# Shaping a nanobody against a DUF721 protein

The target is a DUF721 domain-containing protein from an unclassified Ignavibacteriota bacterium, and the sequence used here may be just one domain of it. The binder is a nanobody of 122 residues.

Target sequence: MALDREPQDINSLFDSMPNKFNLAEKRIIVDLRNNIKEIISESFSKSVVIYDLKNGKLILKVSNPVWKTEIQLRKEQIVEKFNAYLGANIIKNIVLH

Starting nanobody: QVQLVESGGGSVQPGESLRLSCQASGRLSALVSVAWYRQAPGKQRELVARIGPRRITEYGDSAWGRFTISRDNTRNTVYLQMTSLNVEDTAVYYCNGQSLSNSIYEGPQNYWGRGTQVTVSS

Co-folded model of the target and the binder:
Amino acid sequence: MALDREPQDINSLFDSMPNKFNLAEKRIIVDLRNNIKEIISESFSKSVVIYDLKNGKLILKVSNPVWKTEIQLRKEQIVEKFNAYLGANIIKNIVLH
Amino acid sequence: QVQLVESGGGSVQPGESLRLSCQASGRLSALVSVAWYRQAPGKQRELVARIGPRRITEYGDSAWGRFTISRDNTRNTVYLQMTSLNVEDTAVYYCNGQSLSNSIYEGPQNYWGRGTQVTVSS
């Protein structure tokens, strides 16, 4: 299924929302959950759950305190990895739960 | 290793169209993200369009409504279809590809082409 479609009015999308993409957040979350090992290592993926994505805020649940710290230190880099995987700057920030 | 080569640039009049191509020498499927950037004289390089393997796209402010990015992994090529061109679109257009390792200690790896000139003038 194509995840990107030209909206009926791209001008309206850009003017009314800084988000430049017309994507369902549910589909993005499912895609990330299914492919998290390709974005972060398998060992990290065992302790990391994609909890939610709202308004560019990716919410992760991290059960391992050491790895929570590692992710916190590298938030900006990990945002770049997720966005490279997605092919768009959808994620603006990571929040650790 | 991936090498990226842009083509399709040239001189056109305002209102005309161009299609840029970015061909990968390695497997395009090794890249998770491919983008077009442009740089006009005296300006900073800016994002024009980006596409991932699941065809999620992002467009820069200057491109919306006029440009379309597409990806053909079979031909190892990413395209930028540009329409309704105006003089402000004059720039060198660069193809960028990103690959990922699965290590949180490494960010995306970036590959850049040499660029192709687009000139829009009367």
């Amino acid at each position: 299924m194509a995840l990107d479609r030209e909206p009926q009015d791209i001008n309206s999308l850009f003017d009314s929302m800084p988000n430049k993409f017309n994507l369902a957040e549910k589909r993005i979350i499912v895609d990330l959950r299914n492919n998290i090992k390709e974005i972060i290592s398998e060992s990290f993926s065992k302790s990391v759950v994609i909890y939610d994505l709202k308004n560019g805020k990716l919410i992760l649940k991290v059960s391992n305190p050491v790895w929570k710290t590692e992710i916190q230190l590298r938030k900006e880099q990990i945002v770049e990895k997720f966005n490279a995987y997605l092919g768009a700057n959808i994620i603006k920030n990571i929040v650790l739960h | 290793q991936v090498q990226l080569v842009e083509s399709g640039g040239g001189s056109v009049q305002p209102g005309e169209s161009l299609r840029l191509s970015c061909q990968a020498s390695g497997r395009l499927s090794a890249l998770v993200s491919v983008a077009w950037y442009r740089q006009a004289p005296g300006k900073q390089r800016e994002l024009v369009a980006r596409i991932g393997p699941r065809r999620i796209t992002e467009y820069g402010d200057s491109a919306w409504g006029r440009f379309t990015i597409s990806r053909d992994n079979t031909r190892n090529t990413v395209y930028l279809q540009m329409t309704s061109l105006n003089v402000e679109d004059t720039a060198v257009y660069y193809c960028n590809g990103q690959s990922l390792s699965n290590s949180i200690y490494e960010g995306p790896q970036n590959y850049w082409g040499r660029g192709t000139q687009v000139t829009v003038s009367s």

The site lies mostly on helices, around target residues 31–44 and 70–86, and continues into the loop at 87–89. Numbering is sequential along each chain and follows no antibody scheme. All structures and outcomes here are computed, so every verdict on binding is a prediction.

Each mutant is made from the best design so far, called the parent, and compared with it. Replacements are always in the nanobody.

## 1. Position 52

The first mutant changes G to I at position 52, in CDR2, where glycine grazes target L86 and G87. In the model, does this tighten or loosen the complex?

Result: It greatly loosens the modelled complex, and the parent stays. No reliable binding arrangement emerges. Glycine has only a hydrogen for a side chain, so branched isoleucine probably lacks room.

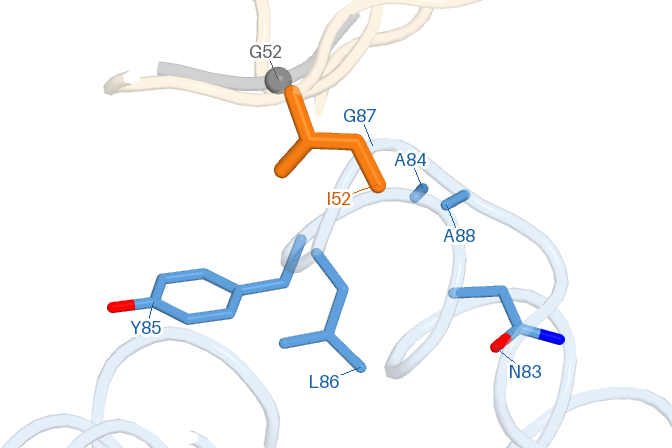
G to I at position 52, laid onto the parent's pose near target L86 and G87, with the old side chain gray, the new one orange and target residues blue. The close-ups each come from a single predicted structure, whose polar contacts are dashed; the text follows the consensus of the predictions, so the two can differ.

## 2. Positions 32 and 50

This mutant combines V to S at position 32 with R to D at position 50. V32, in CDR1, rests against target A84 and Y85, while R50, in CDR2, contacts target G87 and hydrogen-bonds to N89. What is the predicted binding outcome?

Result: A large reduction, so the parent stays. The model cannot place this mutant with confidence. Losing a nonpolar contact or swapping a long positive side chain for a short negative one could each be responsible.

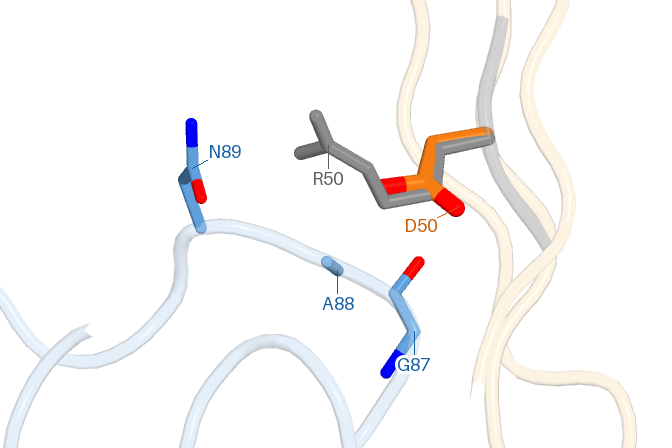
R to D at position 50, laid onto the parent's pose beside target G87, A88 and N89.

## 3. Position 55

The replacement is R to Q at position 55, a CDR2 residue with no lasting hold on the target. Is the mutant predicted to be a stronger binder?

Result: No, it is expected to bind about as well, and the parent stays. Q55 forms a hydrogen bond involving backbone with target N22. Arginine's charge seems dispensable here.

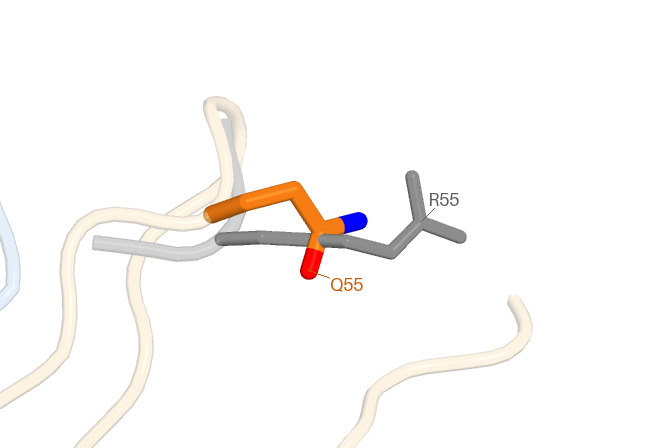
R to Q at position 55, with no target residue near enough to draw.

## 4. Positions 59 and 105

Here Y to F at position 59 accompanies Y to Q at position 105. Y59, in CDR2, brushes target K20, and Y105, in CDR3, lies against target R74. How does the pair change modelled binding?

Result: It leaves predicted binding about as is, and the parent stays. F59 meets target D9, and Q105 still contacts target R74. Gains elsewhere in CDR2 may offset losses in CDR3, but neither tyrosine looks essential.

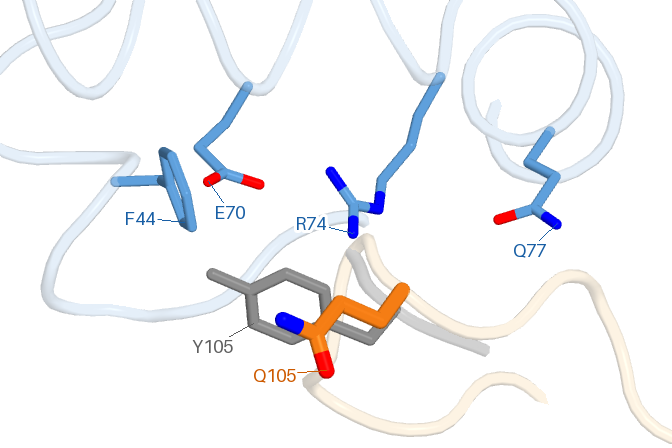
Y to Q at position 105, near target F44, E70, R74 and Q77.

## 5. Position 54

The replacement is R to L at position 54, in CDR2, where arginine touches target D31 and forms a salt bridge with it. True or false: this would impair recognition in the model.

Result: False; predicted recognition improves, and this mutant becomes the parent. L54 still touches target D31, and nanobody P53 gains contact with target Y85. An exposed salt bridge can be worth little because water competes for both charges, and leucine may fit this surface better.

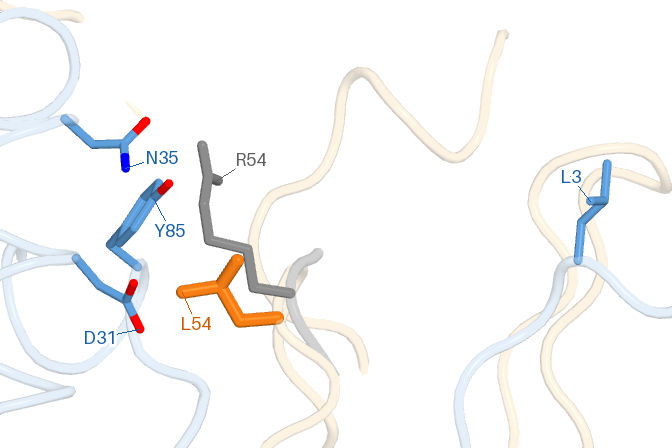
R to L at position 54, near target L3, D31, N35 and Y85.

## 6. Positions 53 and 108

This mutant pairs P to K at position 53 with P to V at position 108. P53 touches target Y85, and P108, in CDR3, sits against target E80, K81 and A84. Is predicted binding increased, decreased or unchanged?

Result: Increased in the model, and both replacements are carried forward. K53 keeps the contact with target Y85 and adds a salt bridge to E38, while V108 keeps proline's partners. Nanobody L54 now reaches target Y85 too. The new charge or the release of proline's backbone constraints may help, but neither replacement is tested alone.

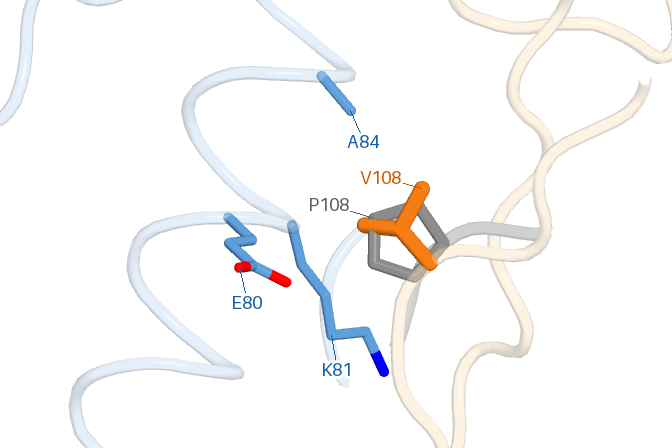
P to V at position 108, beside target E80, K81 and A84.

## 7. Position 50

The replacement is R to N at position 50. In the current parent, arginine lies against target G87. Does the modelled complex tighten or loosen?

Result: It loosens in the model, so the parent stays. N50 still touches target G87 and even hydrogen-bonds to its backbone, so the contacts do not explain the drop. A shorter side chain may cover this loop less well.

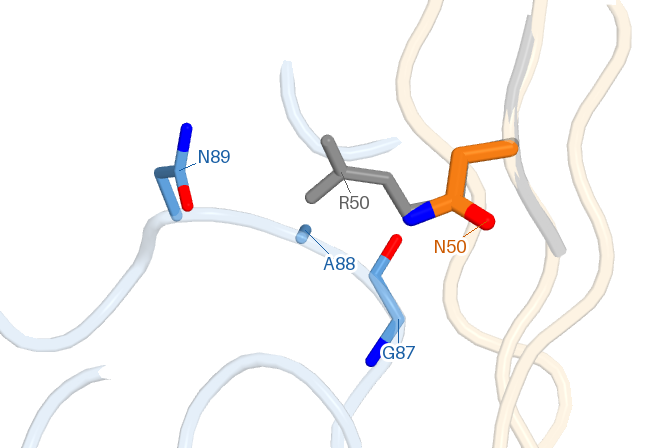
R to N at position 50, beside target G87, A88 and N89.

## 8. Positions 55 and 100

Here R to G at position 55 joins L to F at position 100. R55 now touches target P7 and shares a backbone hydrogen bond with Q8. L100, in CDR3, contacts target I39, K81 and Y85. What binding outcome does the model give?

Result: A predicted improvement, and both replacements enter the parent. G55 only skims target L3, while F100 keeps leucine's partners and adds A84. Nanobody K53 loses its salt bridge but gains a backbone hydrogen bond with target Y85, and nanobody N102 bonds to the backbone of target K37. The aromatic ring plausibly fills this largely nonpolar patch better, though glycine may contribute too.

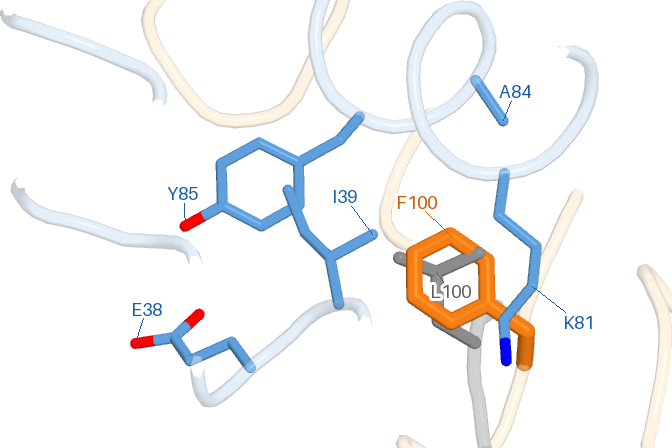
L to F at position 100, among target E38, I39, K81, A84 and Y85.

## 9. Positions 50 and 101

This mutant carries R to Y at position 50 and S to H at position 101. R50 contacts target G87 and hydrogen-bonds to N89, while S101 makes a backbone hydrogen bond to target K81. Is this a stronger binder in the model?

Result: No, it is predicted to bind about as well, and the parent stays. Y50 spreads across target G87, A88 and N89, and H101 keeps the backbone bond. Set beside the aspartate and asparagine mutants, this suggests that reach matters more than positive charge at position 50.

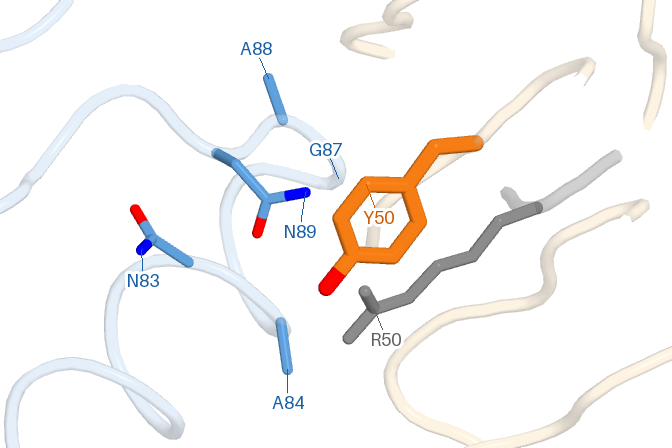
R to Y at position 50, near target A84, G87, A88 and N89.

## 10. Position 102

The replacement is N to W at position 102, in CDR3. Asparagine touches target E38 and S41, hydrogen-bonds to the backbone of K37 and pairs its own backbone with that of S41. What happens to modelled binding?

Result: Predicted binding erodes, and the parent stays. W102 retains the links to target S41 but loses K37 and E38. The bulky ring apparently cannot stand in for a compact amide.

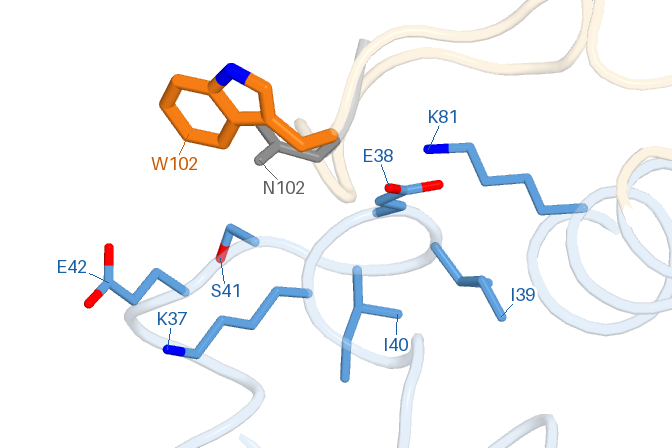
N to W at position 102, beside target K37, E38 and S41.

## 11. Positions 56 and 105

Here I to L at position 56 comes with Y to K at position 105. I56 rests on target L86, and Y105 on target R74. True or false: the pair would impair recognition in the model.

Result: False; predicted recognition holds steady, and the parent stays. L56 moves to target Q8 and I10, while K105 only grazes target R74 and Q77. Again, the ring at position 105 seems optional.

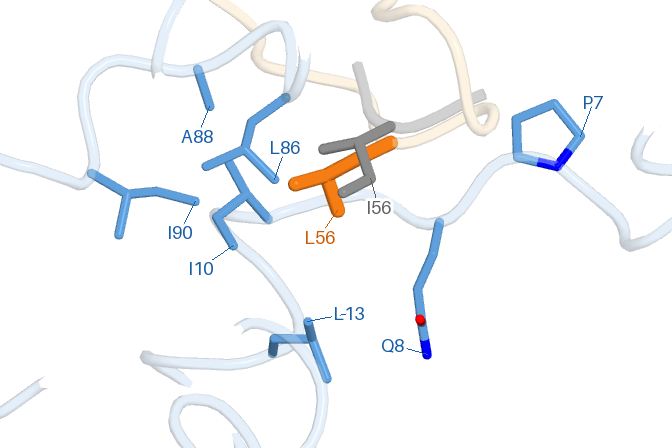
I to L at position 56, near target Q8, I10, L86 and I90.

## 12. Positions 51 and 103

This mutant combines I to V at position 51 with S to A at position 103. I51 brushes target G87, and S103 makes a backbone hydrogen bond to target K81. Does predicted binding rise, fall or stay level?

Result: It stays about level in the model, and the parent is kept. Both contacts survive. The bond at position 103 evidently needs no serine hydroxyl.

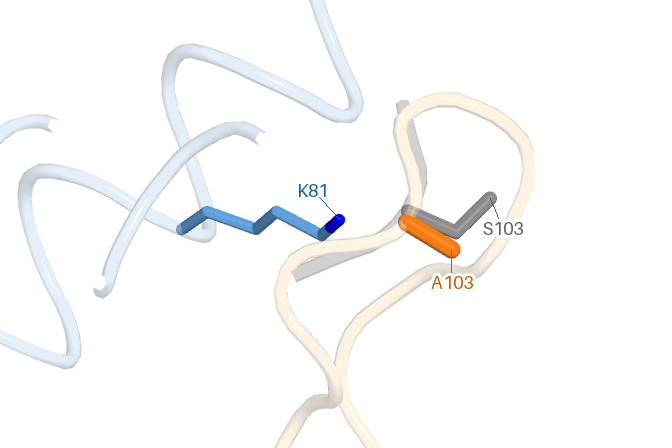
S to A at position 103, beside target K81.

## 13. Position 107

The replacement is G to P at position 107, where CDR3 lightly touches target Q77. Does this tighten or loosen the modelled complex?

Result: Neither; the prediction is essentially unchanged, and the parent stays. P107 makes fuller contact with target Q77. The loop seems to accept proline's rigidity without profiting from it.

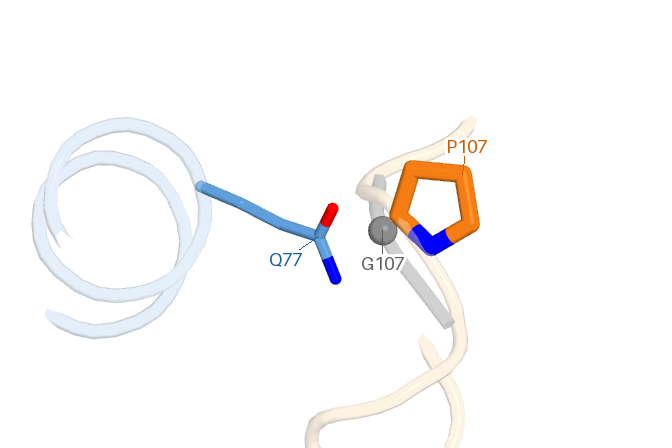
G to P at position 107, beside target Q77.

## 14. Positions 52 and 106

Here G to R at position 52 is paired with E to Y at position 106. G52 skims target A84 through G87, and E106 makes backbone hydrogen bonds to target Q77 and K81. What is the computed binding outcome?

Result: A large predicted reduction, so the parent stays. The model finds no dependable placement for the mutant. Crowding at position 52 is a likely cause, given the isoleucine result, but Y106 may share the blame.

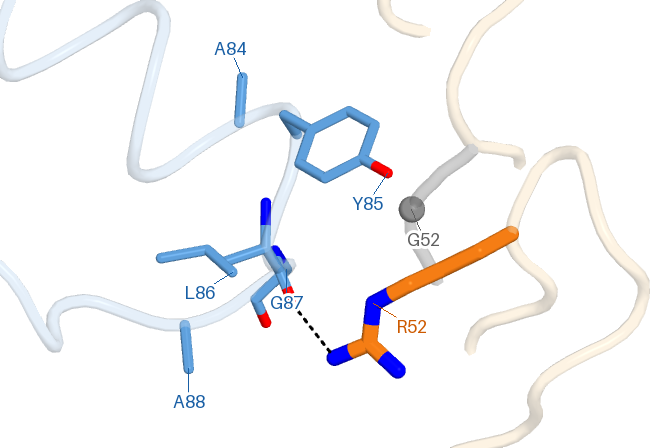
G to R at position 52, near target A84, Y85, L86, G87 and A88.

## 15. Position 52

The replacement is G to F at position 52, again where glycine skims target A84 through G87. Is this mutant expected to bind more strongly?

Result: No, it is predicted to be far weaker, and the parent stays. F52 touches target G87, but the nanobody shifts: V32 loses target Y85, and R50 loses target G87 and N89. The ring probably wedges the surfaces apart, as isoleucine and arginine may also do.

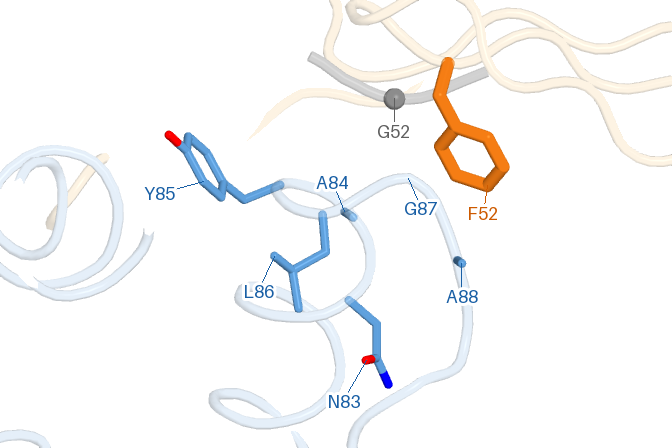
G to F at position 52, near target residues N83 through A88.

## 16. Positions 54 and 100

This mutant carries L to S at position 54 and F to L at position 100. L54 contacts target D31 and Y85, while F100 contacts target I39, K81, A84 and Y85. How does modelled binding respond?

Result: Predicted binding erodes, and the parent stays. S54 hydrogen-bonds to the backbone of target L86, and L100 retains only target K81. Nanobody K53 regains its salt bridge, but N102 loses target K37 and E38. Thinner coverage of target Y85 is a plausible cause, though the replacements cannot be judged separately.

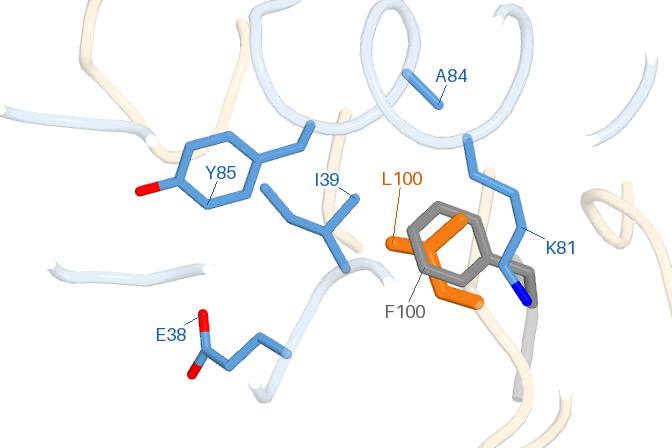
F to L at position 100, among target E38, I39, K81, A84 and Y85.

## 17. Positions 102 and 104

Here N to D at position 102 accompanies I to F at position 104. N102 engages target K37, E38 and S41. I104 sits against target F44 and I78, with a backbone hydrogen bond to Q77. True or false: the pair would impair recognition in the model.

Result: True, predicted recognition is impaired, and the parent stays. F104 reaches further, adding target I40, I71 and K81, but D102 has no stable partner. Nanobody S101 also loses its bond to target K81, and E106 its bond to Q77. Aspartate's side chain cannot donate hydrogen bonds as asparagine's does and may be repelled by target E38. The larger ring could also displace the loop.

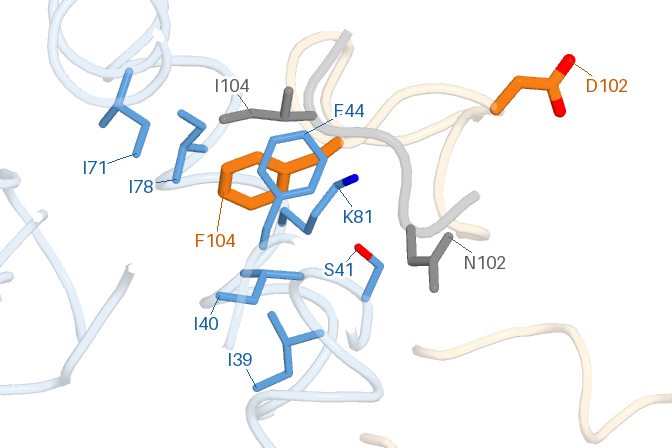
I to F at position 104 and N to D at position 102, near target I40, S41, F44, I71 and I78.

## 18. Position 103

The replacement is S to T at position 103, which makes a backbone hydrogen bond to target K81. Is predicted binding increased, decreased or unchanged?

Result: Essentially unchanged in the model, so the parent stays. The bond persists, and nanobody Y105 picks up target F44. As with alanine, a contact made through the backbone seems to tolerate a different small side chain.

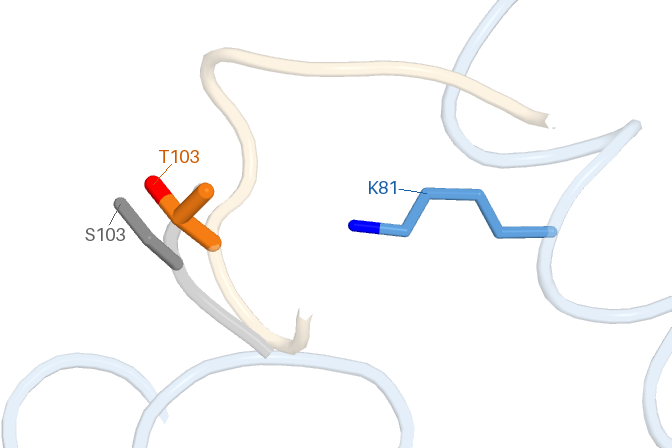
S to T at position 103, beside target K81.

## 19. Positions 33 and 110

This mutant pairs S to G at position 33 with N to Y at position 110. S33 touches target A84, while N110 has no consistent target partner. Does the modelled complex tighten or loosen?

Result: Neither; predicted binding is about the same, and the parent stays. Y110 contacts and hydrogen-bonds to target E80, but G33 only brushes target A84 and nanobody Q98 loses it. The gains and losses may cancel.

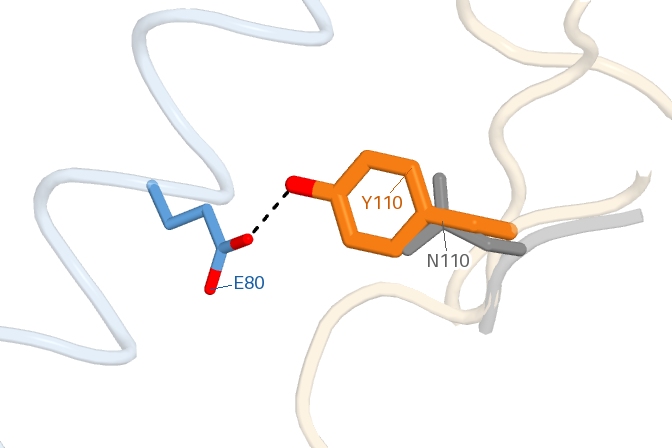
N to Y at position 110, beside target E80.

## What this target favors

The best design is mutant 8. It carries P to K at position 53, R to L at position 54, R to G at position 55, L to F at position 100 and P to V at position 108. It is predicted to bind far better than the start, with moderate confidence in its modelled interface.

Final nanobody: QVQLVESGGGSVQPGESLRLSCQASGRLSALVSVAWYRQAPGKQRELVARIGKLGITEYGDSAWGRFTISRDNTRNTVYLQMTSLNVEDTAVYYCNGQSFSNSIYEGVQNYWGRGTQVTVSS

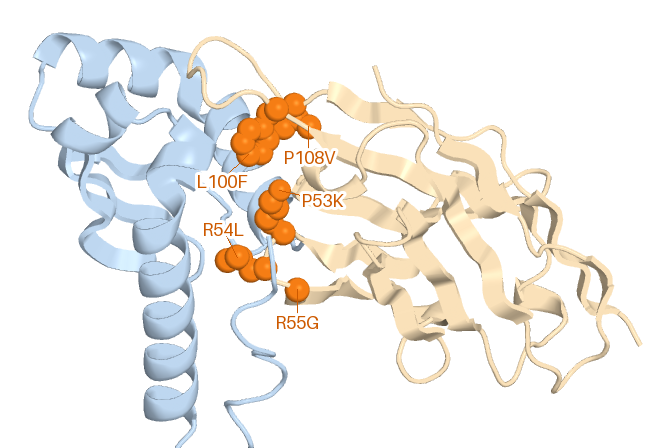
The final complex, with the target pale blue, the nanobody pale orange and side chains that differ from the start shown as orange spheres.

The predictions favor nonpolar coverage around target A84 and Y85, supplied by nanobody V32, the hydrocarbon stem of K53, L54 and F100. Of these, only leucine at position 54 shows a benefit on its own. Alongside them, the models favor glycine at position 52, where target residues 84–87 pass close, and a long or broad side chain such as arginine or tyrosine at position 50.

In CDR3, the predictions favor asparagine at position 102, facing target K37, E38 and S41. Nanobody I104 supplies nonpolar contact with target F44 and I78, while positions 101, 103 and 106 hold target K81 through backbone hydrogen bonds. Positions 103, 105 and 107 accept the alternatives tried.

The models argue against adding bulk at position 52, short polar side chains at position 50, shrinking positions 54 and 100 together, and tryptophan or probably aspartate at position 102. An extra hydrogen bond or salt bridge does not by itself raise predicted binding, and a close fit that preserves the surrounding contacts appears to matter more.